Engineer: How does a small helical binder grip a surface that mixes charged arginines with greasy side chains and exposed backbone? That is the problem at this site on a MobA/MobL domain-containing protein from Methylobacteriaceae.

The target sequence is MPMRMDGAEFRNGWREGYDVDGTKVVVEARHFRRNRPPTPHEHVVQMMRGRGPGMAQDPVYEWGASLGDGRLGRCTIRPTPSGMFQVAGLRHLYRTVEEAARGWAVPIVARATEAARLQTERASAERTAGPRP

The starting 63-residue minibinder is MTKEEMAKMIAIYELEKIYDKLSVIQNKILFNAPNPLSPEIQKIIRKINKIKDIIDELKELLQ

Here is the predicted structure of the unmutated complex.
Amino acid sequence: MPMRMDGAEFRNGWREGYDVDGTKVVVEARHFRRNRPPTPHEHVVQMMRGRGPGMAQDPVYEWGASLGDGRLGRCTIRPTPSGMFQVAGLRHLYRTVEEAARGWAVPIVARATEAARLQTERASAERTAGPRP
Amino acid sequence: MTKEEMAKMIAIYELEKIYDKLSVIQNKILFNAPNPLSPEIQKIIRKINKIKDIIDELKELLQ
Repeated sequence: MPMRMDGAEFRNGWREGYDVDGTKVVVEARHFRRNRPPTPHEHVVQMMRGRGPGMAQDPVYEWGASLGDGRLGRCTIRPTPSGMFQVAGLRHLYRTVEEAARGWAVPIVARATEAARLQTERASAERTAGPRP
Repeated sequence: MTKEEMAKMIAIYELEKIYDKLSVIQNKILFNAPNPLSPEIQKIIRKINKIKDIIDELKELLQ
């Protein structure tokens, strides 16, 4: 499928296309802020970071990244207390949202690219060798 | 904070934990599948994404 149009719909994003054996796979990192109330644990962390008792809760901000317009995968990227970013479900810490999105997406795309390459090579070998009557 | 507000916060927290577990599952599938682009894998990922969307809707209703 062709790539979606990004520039008109996403303002603070990063977008990168890959050719996987003739199929274009788009990786996107979107800067969107998800406002939700903090959990009780997150509220305590906000208080420990200098929010006084009785202060209004701060919203929690999260970012997202997607593969193939979300069809191949989506992830959530969260800030950490140290000011780094972490993909939900992965342990590695990244300095930026873009690096987190790439750290999530590139290994997935690389595996898909290799799988497509191997299938193409197998199909070509079978065609070149040709079945015999 | 009222008892109702506290109950809603706890429910949102538990839903967030479920959301996070689904993300772990998705990443295990995507990082271990020989071809994450295969139709079989894509179907599984899309179904998990639907569950995550429903969780987000529930969290919004609890606000």

Analyst: Charges need partners or water, while nonpolar patches need a close fit. Every structure and outcome here is computed, and none is measured.

Engineer: What happens with aspartate in place of the binder's Glu16?

Analyst: It ranks about level with the start. Glu16, in the first helix, has no persistent contact, while aspartate forms salt bridges with the target's Arg34 and Arg78. The pairing brings no evident gain, so glutamate stays.

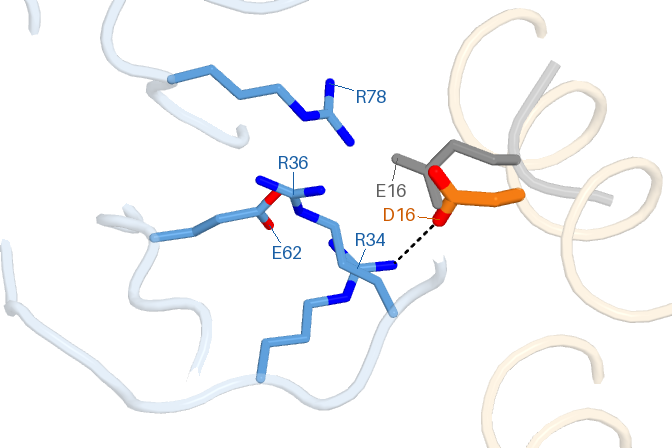
Aspartate in place of Glu16 near target Arg34, Arg36 and Arg78, with the old side chain gray, the new orange and target residues blue. Throughout, dashed lines are the polar contacts of just the one model drawn; the text counts only contacts that most of the models share.

Engineer: And alanine in place of Leu37, in the binder's loop?

Analyst: That comes out ahead in the prediction and becomes the running best. Leucine rests against the target's Ala112, whereas alanine only grazes it, Arg71 and Leu72. Elsewhere, binder Ile10 gains contact with target Met55, and binder Tyr13 with Arg36 and Pro37. A smaller loop residue may let the first helix settle more closely.

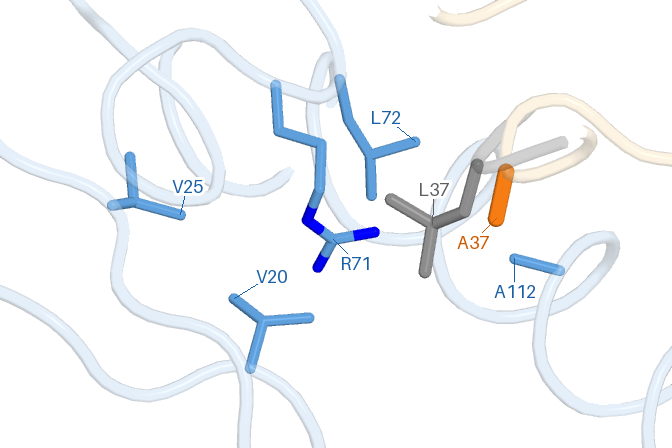
Alanine in place of Leu37, with target Arg71, Leu72 and Ala112.

Engineer: What about glycine in place of Ala33, in the same loop?

Analyst: Predicted affinity is lower, so alanine stays. Both make a backbone hydrogen bond to the target's Arg111, and small gains and losses elsewhere offer no clear explanation. Glycine's flexibility may make the loop costlier to hold in shape.

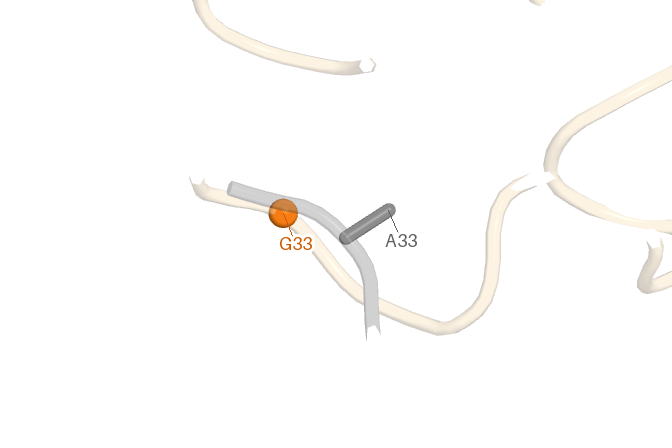
Glycine in place of Ala33, with no target residue close enough to draw.

Engineer: How does tyrosine in place of Met1 fare?

Analyst: It ranks below the running best. The terminal methionine lies against the target's Met55, but tyrosine finds no lasting partner, and binder Leu30 loses its backbone hydrogen bond to target Arg111. A flexible chain may fit here more easily than a rigid ring.

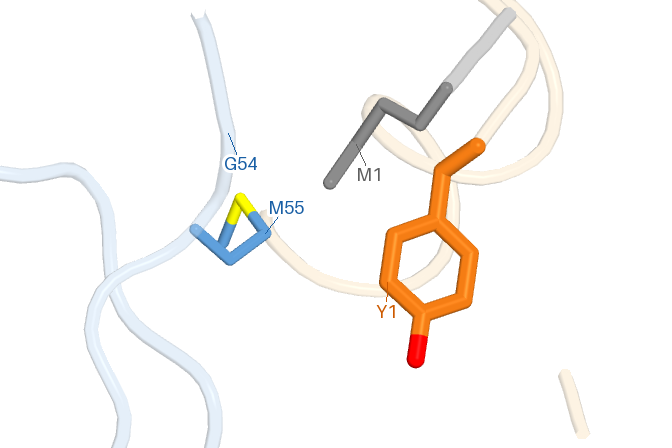
Tyrosine in place of Met1, with target Gly54 and Met55.

Engineer: Suppose we put leucine in place of Phe31, at the end of the first helix?

Analyst: The prediction is essentially unchanged, and phenylalanine is retained. Leucine keeps the contacts with target Pro107 and Ile108 and the backbone bond to Arg111, but gives up Leu90 and Trp104. Binder Ile10 and Tyr13 also lose contacts. The aromatic ring appears dispensable.

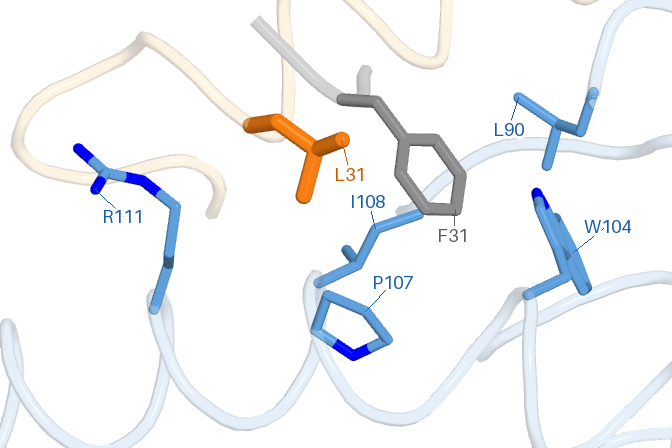
Leucine in place of Phe31, with target Leu90, Trp104, Pro107, Ile108 and Arg111.

Engineer: And lysine in place of its neighbor, Leu30?

Analyst: The modelled interface deteriorates sharply. Leucine nestles against the target's Leu72 and Ile108, with its backbone bonded to Arg111. With lysine, no reliable bound arrangement emerges. Burying a charge among those nonpolar side chains is probably too costly.

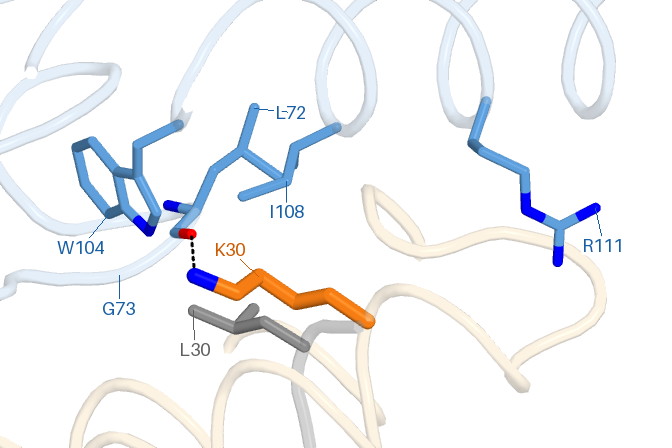
Lysine in place of Leu30, with target Leu72, Ile108 and Arg111.

Engineer: Back in the loop, what does tyrosine in place of Asn35 do?

Analyst: It falls far behind in the prediction. Asparagine sits against Ala115 on the target's helix, while the tyrosine variant cannot be placed with confidence. I suspect the ring needs more room than this spot offers.

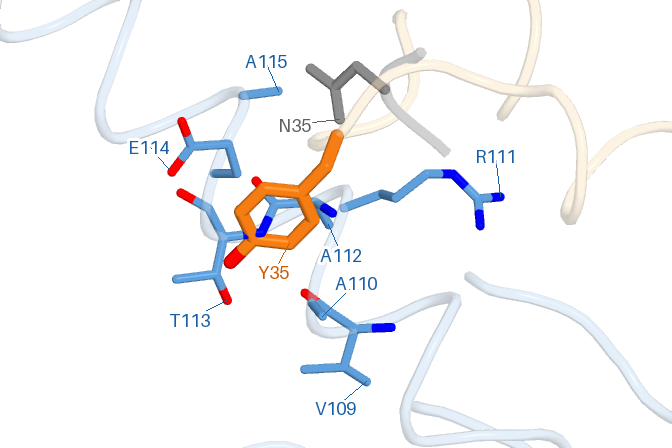
Tyrosine in place of Asn35, laid onto the earlier design's pose, with target Arg111, Ala112 and Ala115.

Engineer: What about tyrosine in place of Leu30?

Analyst: Predicted affinity is much lower. Leucine's fit against target Leu72 and Ile108 gives way to an uncertain binding mode. Taken with lysine, this suggests the position needs a compact, nonpolar side chain, so Leu30 stays.

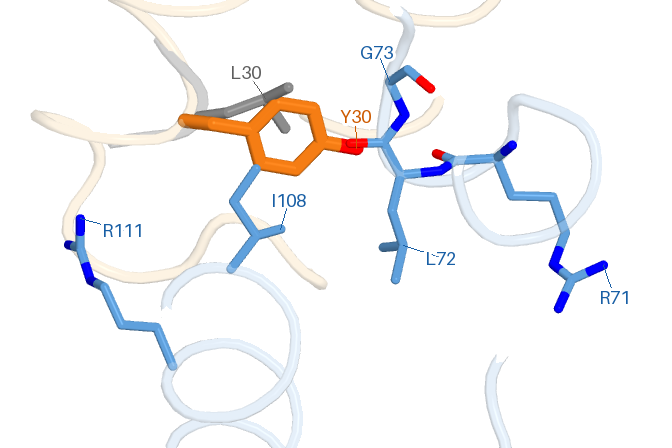
Tyrosine in place of Leu30, with target Leu72, Gly73, Ile108 and Arg111.

Engineer: In the second helix, what follows from lysine in place of Asp53?

Analyst: That variant ranks far lower. Aspartate forms a salt bridge with the target's Arg74, and lysine holds no stable contact. Binder Gln26 and Asn49 each lose a hydrogen bond to that arginine too. Reversing the charge probably unsettles the whole polar network around it.

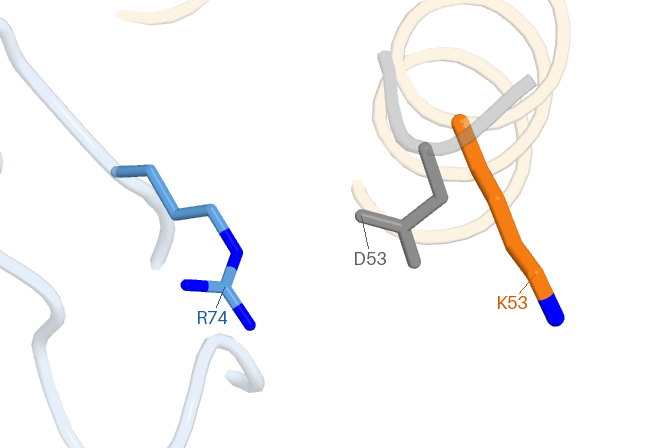
Lysine in place of Asp53, with target Arg74.

Engineer: And lysine in place of Ile45, on that same helix?

Analyst: It roughly ties with the running best and is not carried forward. Isoleucine only brushes the target from Gly70 to Gly73, whereas lysine hydrogen-bonds to the backbone of Gly70 and Arg71. Binder Asp20, Val24 and Lys28 gain contacts while Met1, Glu16 and Gln26 lose some, so the changes may cancel.

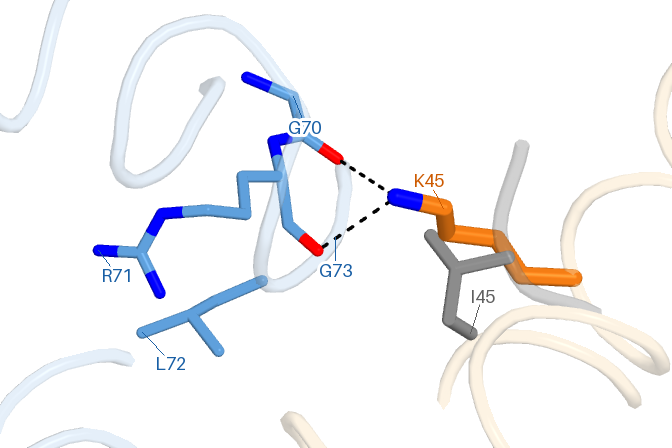
Lysine in place of Ile45, with target Gly70, Arg71, Leu72 and Gly73.

Engineer: What about tryptophan in place of both Glu16 and Pro36?

Analyst: The pair comes out far behind in the prediction, with no dependable docking. In the running best, Glu16 now forms a salt bridge with target Arg34, and the loop's Pro36 fits against Ile108, Arg111 and Ala112. Lost charge or a crowded loop could be responsible, but neither mutation is isolated.

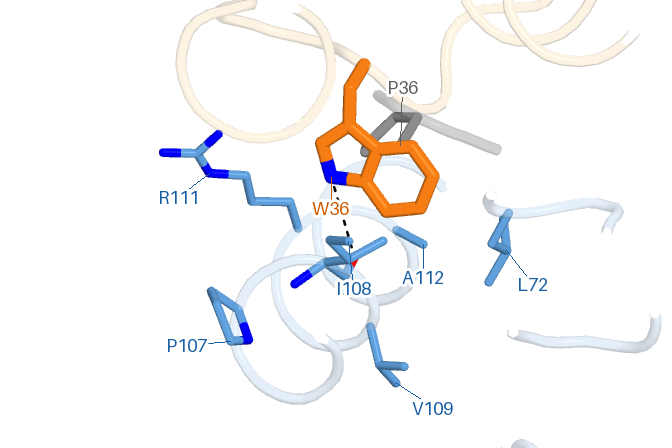
Tryptophan in place of Pro36, with target Ile108, Arg111 and Ala112.

Engineer: How about glutamine in place of Phe31?

Analyst: The modelled interface improves, making this the running best. Glutamine gives up the ring's contact with target Pro107 but still touches Leu90 and Ile108, keeps the backbone bond to Arg111, and hydrogen-bonds to the backbone of Trp104. Binder Asn27 trades a bond to target Ala88 for contact with Leu90. Since leucine merely matches phenylalanine, the amide's hydrogen bond plausibly supplies the advantage.

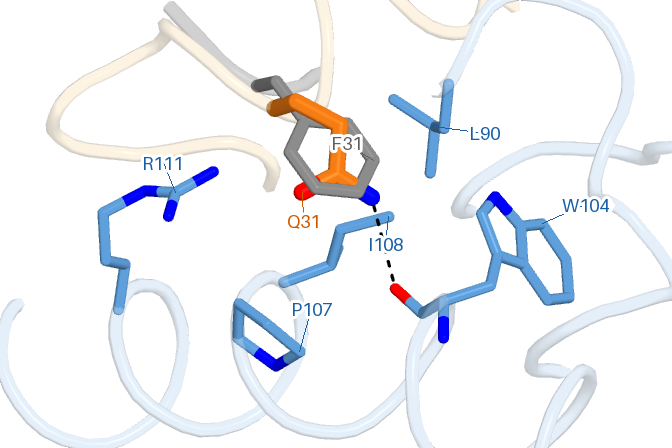
Glutamine in place of Phe31, with target Leu90, Trp104, Ile108 and Arg111.

Engineer: And isoleucine in place of Val24, in the first helix?

Analyst: Predicted affinity holds about steady, so valine remains. Either side chain leans on the target's Gly89, and the extra carbon finds no new partner.

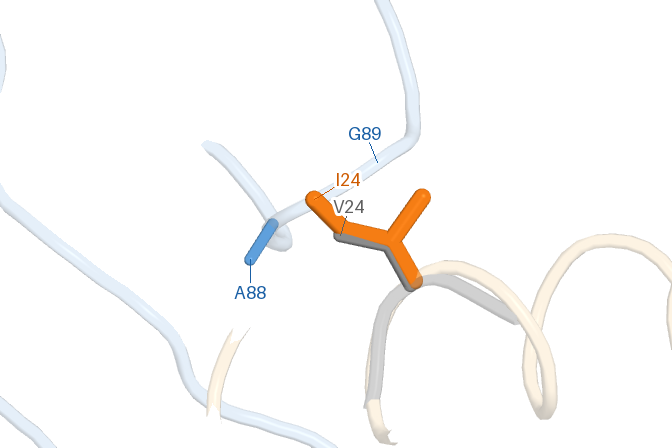
Isoleucine in place of Val24, with target Ala88 and Gly89.

Engineer: What of phenylalanine in place of Met1, together with methionine in place of Glu16?

Analyst: This ranks lower. Phenylalanine loses the contact with target Met55, as tyrosine does. Methionine at 16 touches target Arg36 but forfeits the Arg34 salt bridge, and binder Gln31 slips away from target Leu90 and Ile108. Either mutation could contribute, and neither is kept.

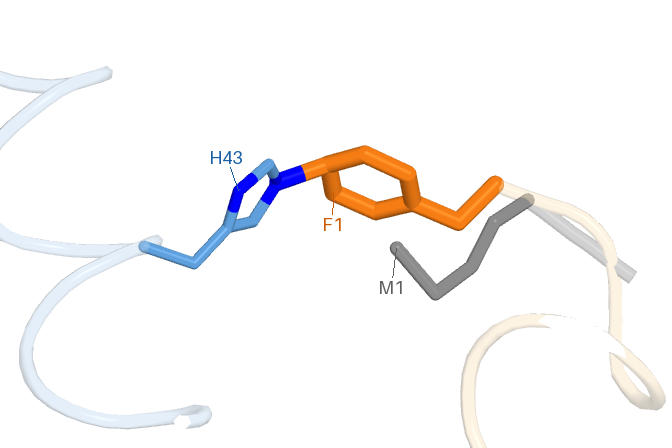
Phenylalanine in place of Met1, with the old binder laid onto the new pose and target His43 shown.

Engineer: And aspartate in place of Ser23, with lysine in place of Arg46?

Analyst: Predicted affinity is higher, and both join the running best. Ser23, in the first helix, has no regular partner, while aspartate hydrogen-bonds to the target's Thr76. Position 46, in the second helix, makes no sustained contact either way. Binder Asn27 regains its bond to target Ala88, though binder Gln26 leaves Gly73. An acid plausibly suits this arginine-rich strand, but the credit belongs to the pair.

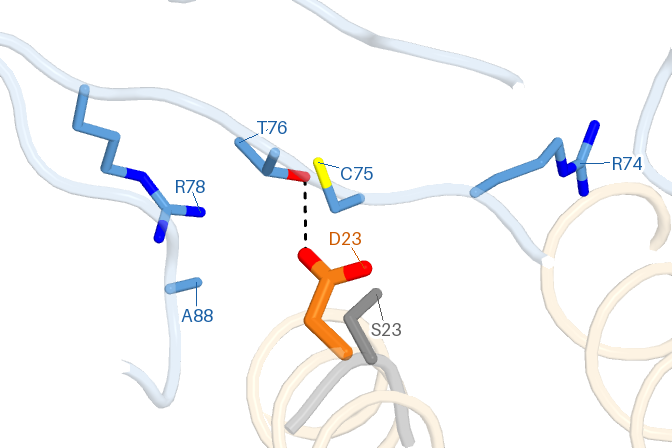
Aspartate in place of Ser23, with target Arg74, Thr76 and Arg78.

Engineer: What happens with tryptophan in place of Asn35?

Analyst: The modelled interface deteriorates severely, and asparagine stays. Its contact with target Ala115 gives way to a complex too uncertain to interpret. As with tyrosine, excess bulk against the target's helix is the likely reason.

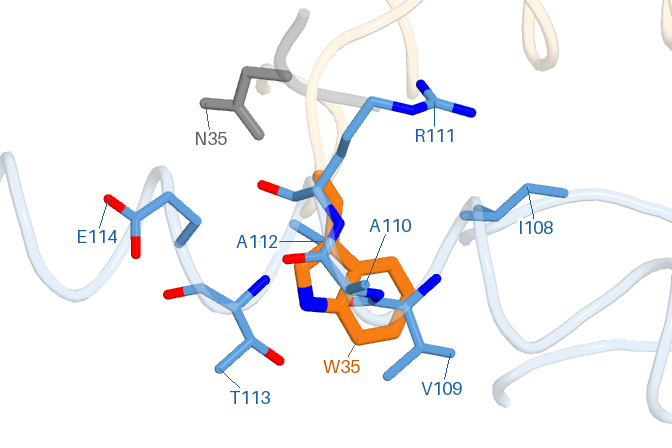
Tryptophan in place of Asn35, laid onto the earlier design's pose, with target Arg111, Ala112 and Glu114.

Engineer: Which design is best overall?

Analyst: The one carrying Asp23, Gln31, Ala37 and Lys46. It ranks far higher than the start, with a confidently predicted interface.

Its sequence is MTKEEMAKMIAIYELEKIYDKLDVIQNKILQNAPNPASPEIQKIIKKINKIKDIIDELKELLQ

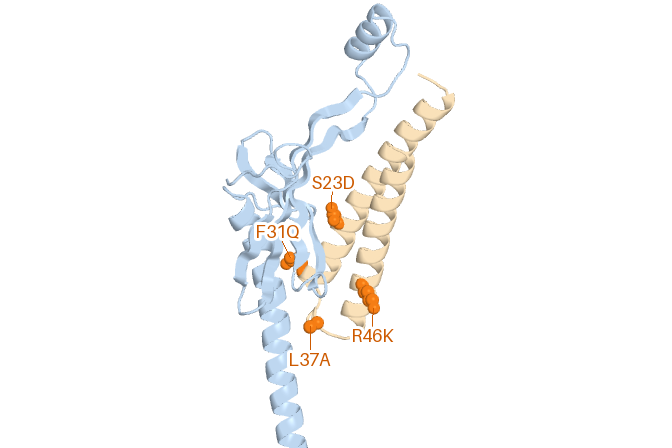
The final complex, with the target pale blue, the binder pale orange and the side chains that differ from the start as orange spheres.

Engineer: So what does this target want from a binder?

Analyst: The predictions favor acids facing its arginines, above all binder Asp53 against target Arg74, supported by Gln26 and Asn49. Binder Glu16 and Asp20 pair with target Arg34, Asp20 also reaches Arg78, and Asp23 bonds to Thr76, though Asp23's separate benefit is unknown.

Against target Leu72 and Ile108, they favor leucine at binder position 30, beside a glutamine at 31 that can bond to the target's backbone. Binder Met6, Met9, Ile10 and Tyr13 cover target Met55. The loop fares best with compact residues: Ala33, Asn35, Pro36 and Ala37.

They disfavor lysine at binder positions 30 and 53, aromatic rings at 1, 30 and 35, and glycine at 33. Extra contacts alone, as with Asp16, need not raise predicted affinity.